# Refining a helical minibinder against a bacterial Ig-like domain

The target was a bacterial Ig-like domain-containing protein from a marine sediment metagenome, and the binder was a 65-residue minibinder.

Target sequence: MPFIVIPKRKMLRVQEAMAQPEPISEPSTIVTPPLILSSLLIDTSKNWAGFTISNLGAPADNTSAARKTDLDTAIEFIIDGSGSAITTGIKGDVRLPFAGTILSVALSASKESGSIVVDIWKDTYASFPPTDGDSITASAVPAISSDTDSQDSTLTGWTTSVSAGDVLAYYVDSVEGIHRVTVSAKCDRT

Starting binder: SSPERERRRQRLIRKAIKIINKIINSIKRIIEAAKNGSPELPNLIKYLKRLFRILKRILEEIAAV

Computed backbone of the complex, before any changes:
């Protein structure tokens, strides 16, 4: 049965047609339909052999693939008075090993009834250390005013972009009655 | 004048230019805040005053190099 050939309308090559195998399928020799993602069964893990997956949309939920820019991190610095109240001045710095965008800043003090203003200065590692002209906080300097904590997620006027290798320096502009404060910045990495 | 003094002078000049650009930006924000009656205006003015103080200090440092 496999060699029963249905004659084509043109019988000019009867001898070839009679010797030819079955016309099983022309589609196998002409066209492969485009693969659509919805027709794939995902039944095992896949080794991507070092190839990339590009142009992904934002993840819809916590089981979706994350893009590099969907990763959040914290930039945290603790200012401690070593058993005494915090004083004004530079309190230290951190070097960032990543690029990203600062989304918010929060201050958390160790005790109530205090006030503190903490400025943040940023410069490249090549220009270390940052100075007061390198302030990123503009007119919205992180502050606690007679309270235990504060938060700012608007960051009006801030320079929120950071690059890998940048240094953040922490400067106490004013302080009253605070012994320890944690400066917590949420950063969306890129 | 050593090569080190010249590098310091050039770094200070770049910082002064950066502060001048921040001043220009702050003035634009003050104008917009004044038009809109924004409650940010007092803080923007305080920031502009701070920027001028920083610029003056940097210019004094340049002159001392």
């Amino acid at each position: 049965m496999p060699f029963i050939v249905i004659p084509k309308r043109k019988m000019l090559r009867v001898q070839e047609a009679m010797a030819q195998p079955e016309p099983i399928s022309e589609p196998s020799t002409i066209v492969t339909p485009p693969l659509i993602l919805s027709s794939l069964l995902i039944d095992t893990s896949k080794n991507w052999a070092g190839f990339t997956i590009s142009n992904l949309g934002a993840p819809a939920d916590n089981t979706s693939a994350a893009r590099k820019t969907d990763l959040d991190t914290a930039i945290e610095f603790i200012i401690d008075g070593s058993g005494s109240a915090i004083t004004t001045g530079i309190k230290g710095d951190v070097r960032l090993p990543f690029a990203g965008t600062i989304l918010s800043v929060a201050l958390s003090a160790s005790k109530e009834s205090g006030s503190i203003v903490v400025d943040i200065w940023k410069d490249t590692y090549a220009s270390f250390p940052p100075t007061d002209g390198d302030s990123i906080t503009a007119s919205a300097v992180p502050a606690i005013s007679s309270d235990t904590d504060s938060q700012d997620s608007t960051l009006t006027g801030w320079t929120t972009s950071v690059s890998a290798g940048d240094v953040l320096a922490y400067y106490v502009d004013s302080v009253e009655g605070i012994h320890r404060v944690t400066v917590s910045a949420k950063c969306d990495r890129t | 004048s050593s090569p080190e003094r010249e590098r310091r002078r050039q770094r200070l000049i770049r910082k002064a230019i950066k502060i001048i650009n921040k001043i220009i930006n702050s003035i634009k924000r003050i104008i917009e805040a004044a038009k809109n009656g924004s409650p940010e205006l007092p803080n923007l003015i305080k920031y502009l005053k701070r920027l001028f103080r920083i610029l003056k200090r940097i210019l004094e440092e340049i002159a001392a190099v």

The site consisted mainly of target loops, including the stretch from A126 to S139 and the nearby T156 and G157, along with strand residues such as D119 and D123. It offered acidic side chains, small polar ones and exposed backbone.

The binder met it with two helices. On helix 1, K15 and K18 paired with target aspartates, I19 lay against G133, and K22 and R29 made hydrogen bonds. On helix 2, R50 and R57 paired with D119 and D132, while Y47 and I54 supplied packing. Throughout, residues numbered up to 65 are the binder's, and those above 100 are the target's.

All structures and effects on binding described here were computed, and none has been tested by experiment.

## Trial 1: I19A and N43H

With I19A and N43H, the modelled interaction became much weaker than in the starting design. On helix 1, I19 had rested on target G133, whereas N43 on helix 2 had only grazed S139. The variant could not be placed reliably on the target. Alanine may have been too short to reach the glycine, but the histidine could also have contributed. Neither change was kept.

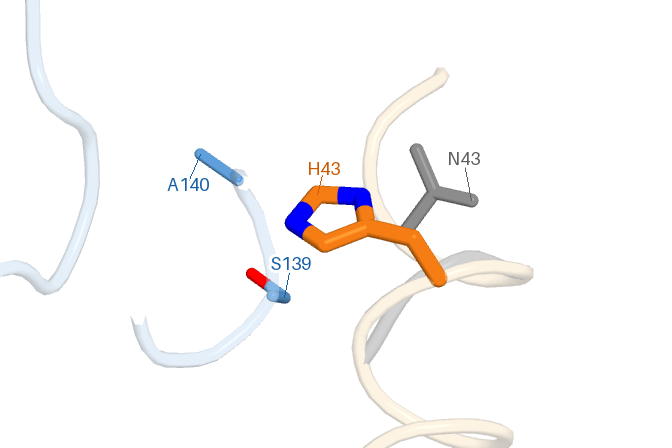
N43H near target S139 and A140, with the variant overlaid on the earlier pose, the old side chain in gray, the new one in orange and target residues in blue. The close-ups each come from a single predicted structure, whose polar contacts are dashed; only those that persist from model to model count as bonds in the text.

## Trial 2: Y47I and I54Y

Combining Y47I and I54Y on helix 2 gave a design expected to be a weaker binder, and it was dropped. Y47 had covered target A138 and S139, and I54 had sat against D132. No dependable pose emerged after the swap. The overall composition was unchanged, which suggests that it mattered where the broad ring and the compact branched side chain sat.

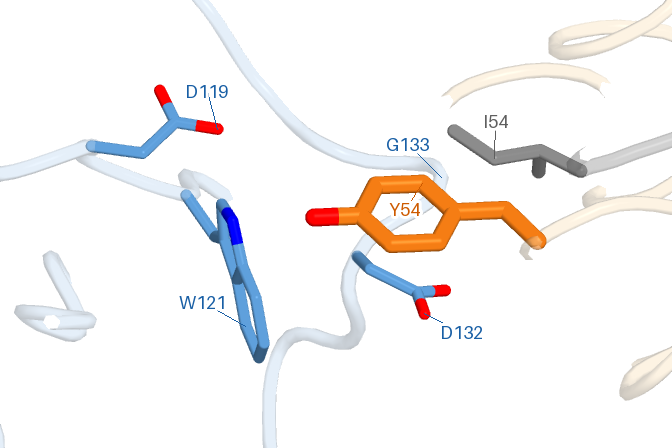
I54Y beside target D119, W121, D132 and G133.

## Trial 3: K15L and E40A

The modelled interaction weakened sharply with K15L and E40A, so the starting design stayed in place. K15 had formed salt bridges with target D123 and D134 and a hydrogen bond to T131, while E40 had merely brushed T156. The variant's position was uncertain. Leucine can neither pair with an acid nor donate a side-chain hydrogen bond, making it the likelier cause, though the changes were not separated.

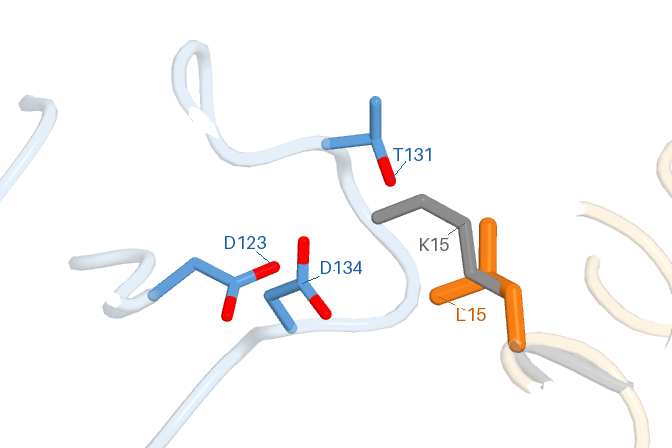
K15L, overlaid on the earlier pose, with target D123, T131 and D134.

## Trial 4: L44E

L44E, on helix 2, was expected to make a stronger binder and became the best design so far. Leucine had hardly reached target S139, but glutamate formed a hydrogen bond with it. Binder R29 also gained packing against G157. A carboxylate is a good partner for a serine hydroxyl, which probably explains why an added negative charge suited this spot on an otherwise acidic site.

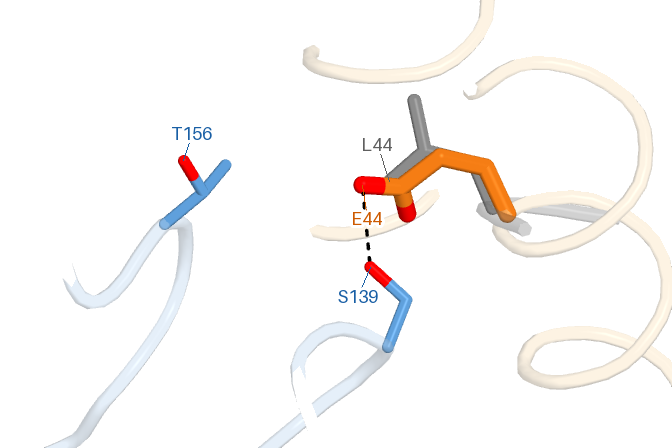
L44E with target S139 and T156.

## Trial 5: K15W

Changing only K15 to tryptophan made the modelled interaction much weaker, and the lysine was retained. In the best design so far, K15 had a salt bridge to target D134; with tryptophan, no reliable pose was found. Leucine and tryptophan differ greatly in size but are both uncharged, so the two trials together pointed to a need for positive charge here.

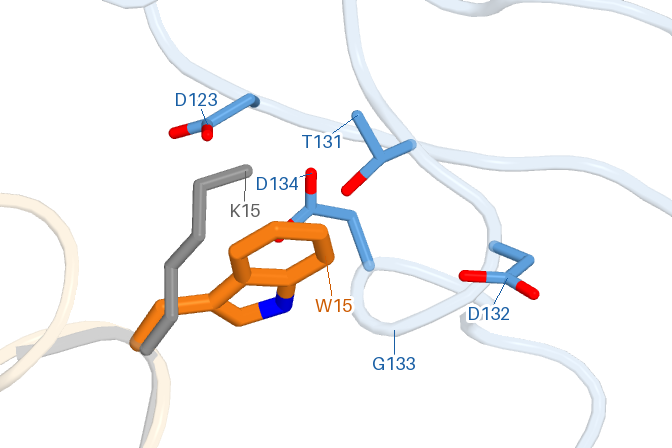
K15W, overlaid on the earlier pose, among target D123 and T131 to D134.

## Trial 6: R57N

R57N was expected to be a far weaker binder and was set aside. The arginine on helix 2 had formed a salt bridge with target D132, and the asparagine variant had no well-supported placement. Asparagine is polar, but it is short and neutral, so it presumably could not replace the arginine's reach and charge.

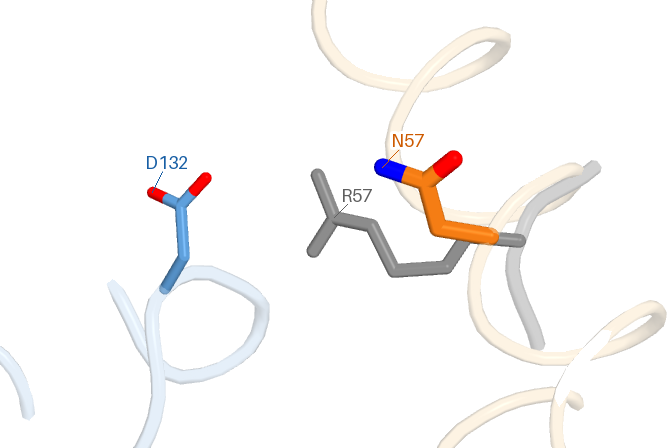
R57N opposite target D132.

## Trial 7: I19V

The modelled interaction grew stronger with I19V, which was carried forward alongside E44. Valine packed against target G133, as isoleucine had. The new contacts appeared further along helix 1, where R11 made hydrogen bonds to the backbone of S127 and P129. A slightly smaller branched side chain may have let the helix settle better against the loop, although the contacts at position 19 did not themselves explain the gain.

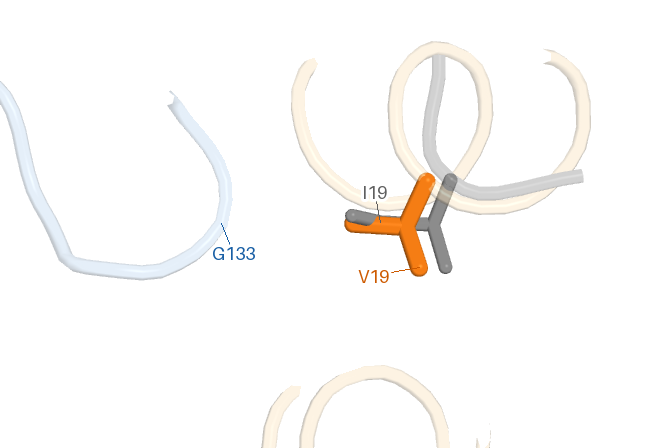
I19V against target G133.

## Trial 8: N43G and Y47F

Together, N43G and Y47F made the modelled interaction much weaker, and both were discarded. Phenylalanine still covered target A138 and S139, glycine remained at the fringe of S139, and binder K15 even gained packing on T131. These contacts did not account for the loss. Glycine tends to destabilize helices and phenylalanine lacks tyrosine's hydroxyl, so either change might have been costly.

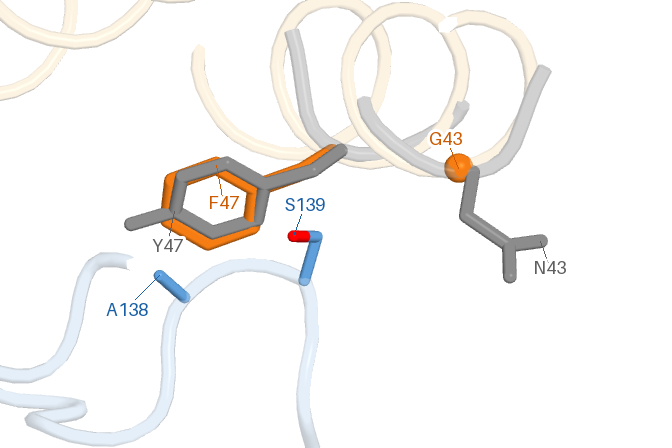
Y47F and N43G near target A138 and S139.

## Trial 9: R11F and I54Q

A far weaker binder was predicted for R11F with I54Q, leaving the best design so far unchanged. R11 had bonded to the target backbone at S127 and P129, and I54 had packed against D132 and G133. The variant could not be positioned with confidence. Either change could have been responsible, though this was another unfavorable result for a design that gave up the compact, nonpolar I54.

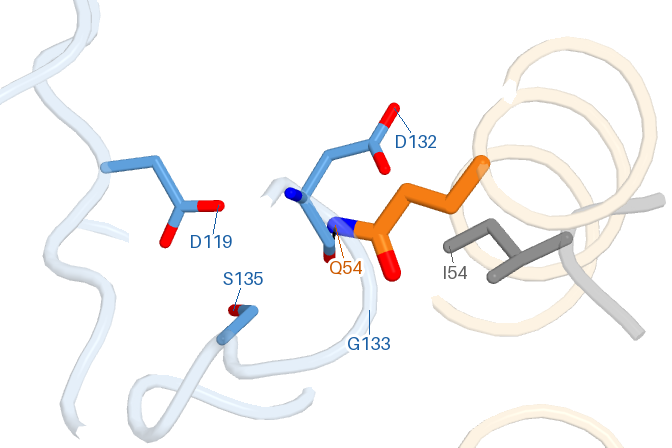
I54Q with target D119, D132, G133 and S135.

## Trial 10: E44K and R57E

The charge reversals E44K and R57E greatly weakened the modelled interaction and were not kept. E44 had accepted a hydrogen bond from target S139, and R57 had paired with D132. The variant lacked a trustworthy pose. Glutamate at 57 would be expected to repel D132, and lysine at 44 cannot accept a hydrogen bond. Preserving the binder's net charge was apparently not enough when the charges changed places.

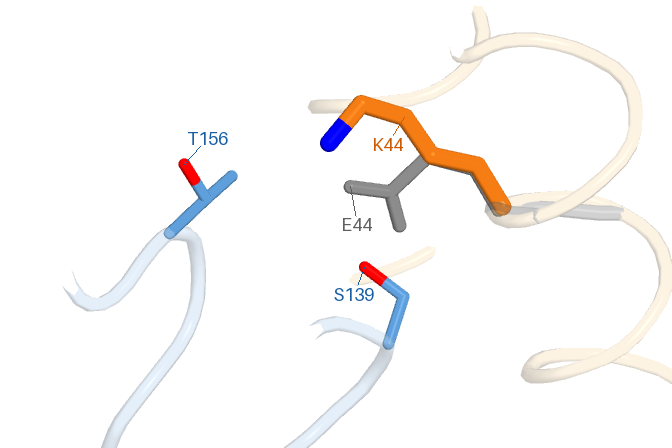
E44K, overlaid on the earlier pose, near target S139 and T156.

## Trial 11: K22H and I58Y

With K22H and I58Y, the design was expected to be a stronger binder, and both changes entered the best design so far. On helix 1, histidine gave up the lysine's hydrogen bonds to the backbone of target G133 and S135, keeping only slight contact with them and T159.

On helix 2, I58 had made no lasting contact. Tyrosine hydrogen-bonded to T131, D132 and the G133 backbone, and also packed against G133. Binder K15 gained a hydrogen bond to the P129 backbone. The tyrosine looked like the source of the gain, but this paired trial could not establish that.

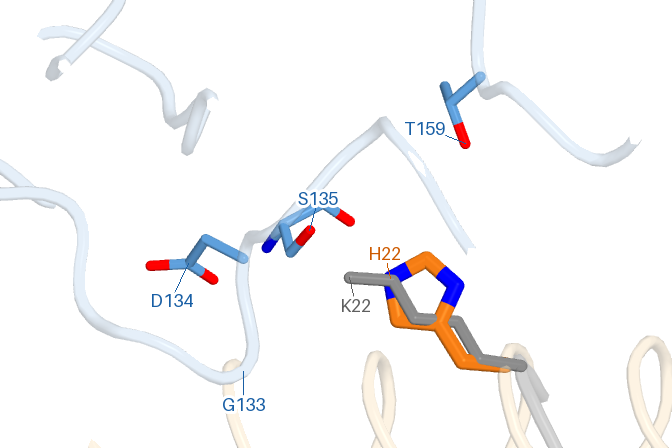
K22H near target G133, D134, S135 and T159.

## Trial 12: Y58V

On its own, Y58V made the modelled interaction much weaker, so tyrosine stayed. Valine made no persistent contact with the target: the interactions with T131, D132 and G133 disappeared, as did binder K15's bond to P129. Neither isoleucine nor valine had engaged the loop from here. This supported the inference that position 58 needed tyrosine's reach, with a ring to lie against the glycine and a hydroxyl for the polar groups around it.

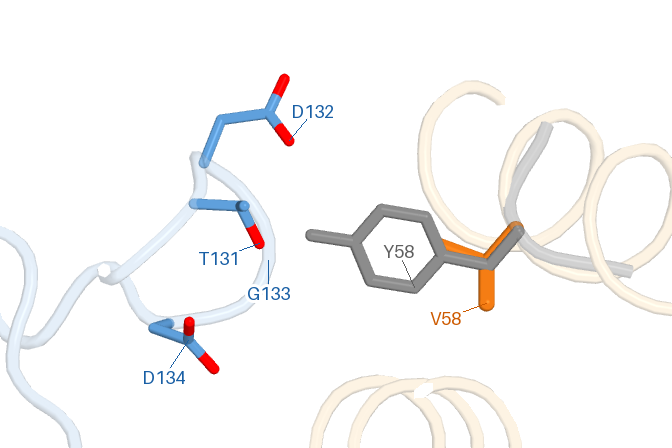
Y58V facing target T131 to D134.

## Trial 13: R11I and N43K

R11I with N43K strengthened the modelled interaction, producing a new best design so far. Isoleucine packed against target S127 in place of the arginine's backbone hydrogen bonds, while K43, like the asparagine, only skimmed S139. Packing against D134 shifted from binder K18 to K15.

The new packing may have helped, as may a lysine near an acidic surface, but neither change was tested alone. R11's hydrogen bonds were evidently dispensable in this design.

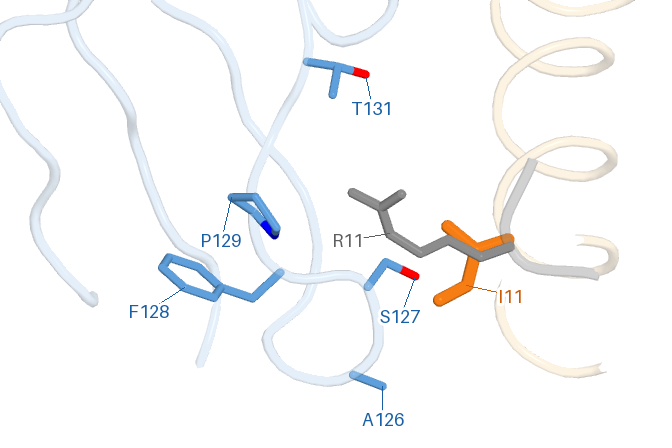
R11I beside target A126 to P129 and T131.

## Trial 14: R29N and Y47S

The design carrying R29N and Y47S was expected to be a much weaker binder and was not pursued. Asparagine scarcely reached target G157, where arginine had packed. Serine kept contact with S139 but lost A138. The packing of binder I11 on S127 and K15 on D134 also vanished. Shortening both side chains may have loosened the fit across the interface, with each one's share unknown.

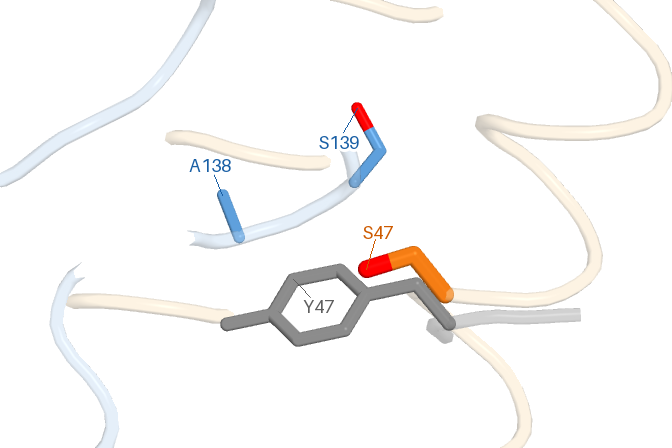
Y47S over target A138 and S139.

## Trial 15: R57Q

R57Q led to a far weaker modelled interaction, and arginine was kept. The salt bridge to target D132 was lost, and glutamine formed no stable contact in its place. Glutamine is longer than asparagine yet also fared badly, which suggested that a neutral amide could not stand in for a long, positively charged side chain.

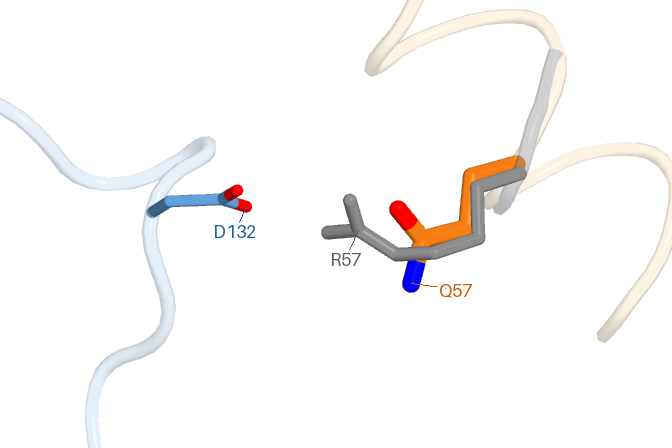
R57Q opposite target D132.

## What the predictions favor at this site

The best design overall came from trial 13 and carried R11I, I19V, K22H, N43K, L44E and I58Y. It was expected to be a much stronger binder than the starting design, and its interface was modelled with confidence.

Final binder: SSPERERRRQILIRKAIKVINHIINSIKRIIEAAKNGSPELPKEIKYLKRLFRILKRYLEEIAAV

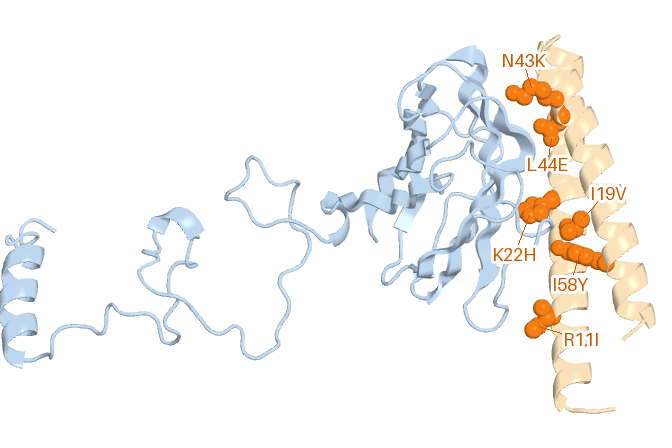
The final complex, with the target in pale blue, the binder in pale orange and the side chains that differ from the start as orange spheres.

The predictions favor positive side chains facing the target's aspartates. Single changes supported K15, which paired with D123 and D134, and R57, which paired with D132. R14, K18 and R50 added salt bridges to D123, D134 and D119, but were never varied.

Around target G133, they favor compact branched residues, V19 and probably I54, together with a tyrosine at 58 that both packs and hydrogen-bonds. Near S139, they favor a hydrogen-bond acceptor, E44, and probably the full tyrosine at 47. I11 on S127 and R29 on G157 completed the packing, although positions 11, 29, 47 and 54 were only changed in pairs.

The predictions argue against uncharged residues at 15, neutral or acidic ones at 57, and small aliphatic ones at 58. More tentatively, they discourage trimming position 19 to alanine or replacing Y47 or I54.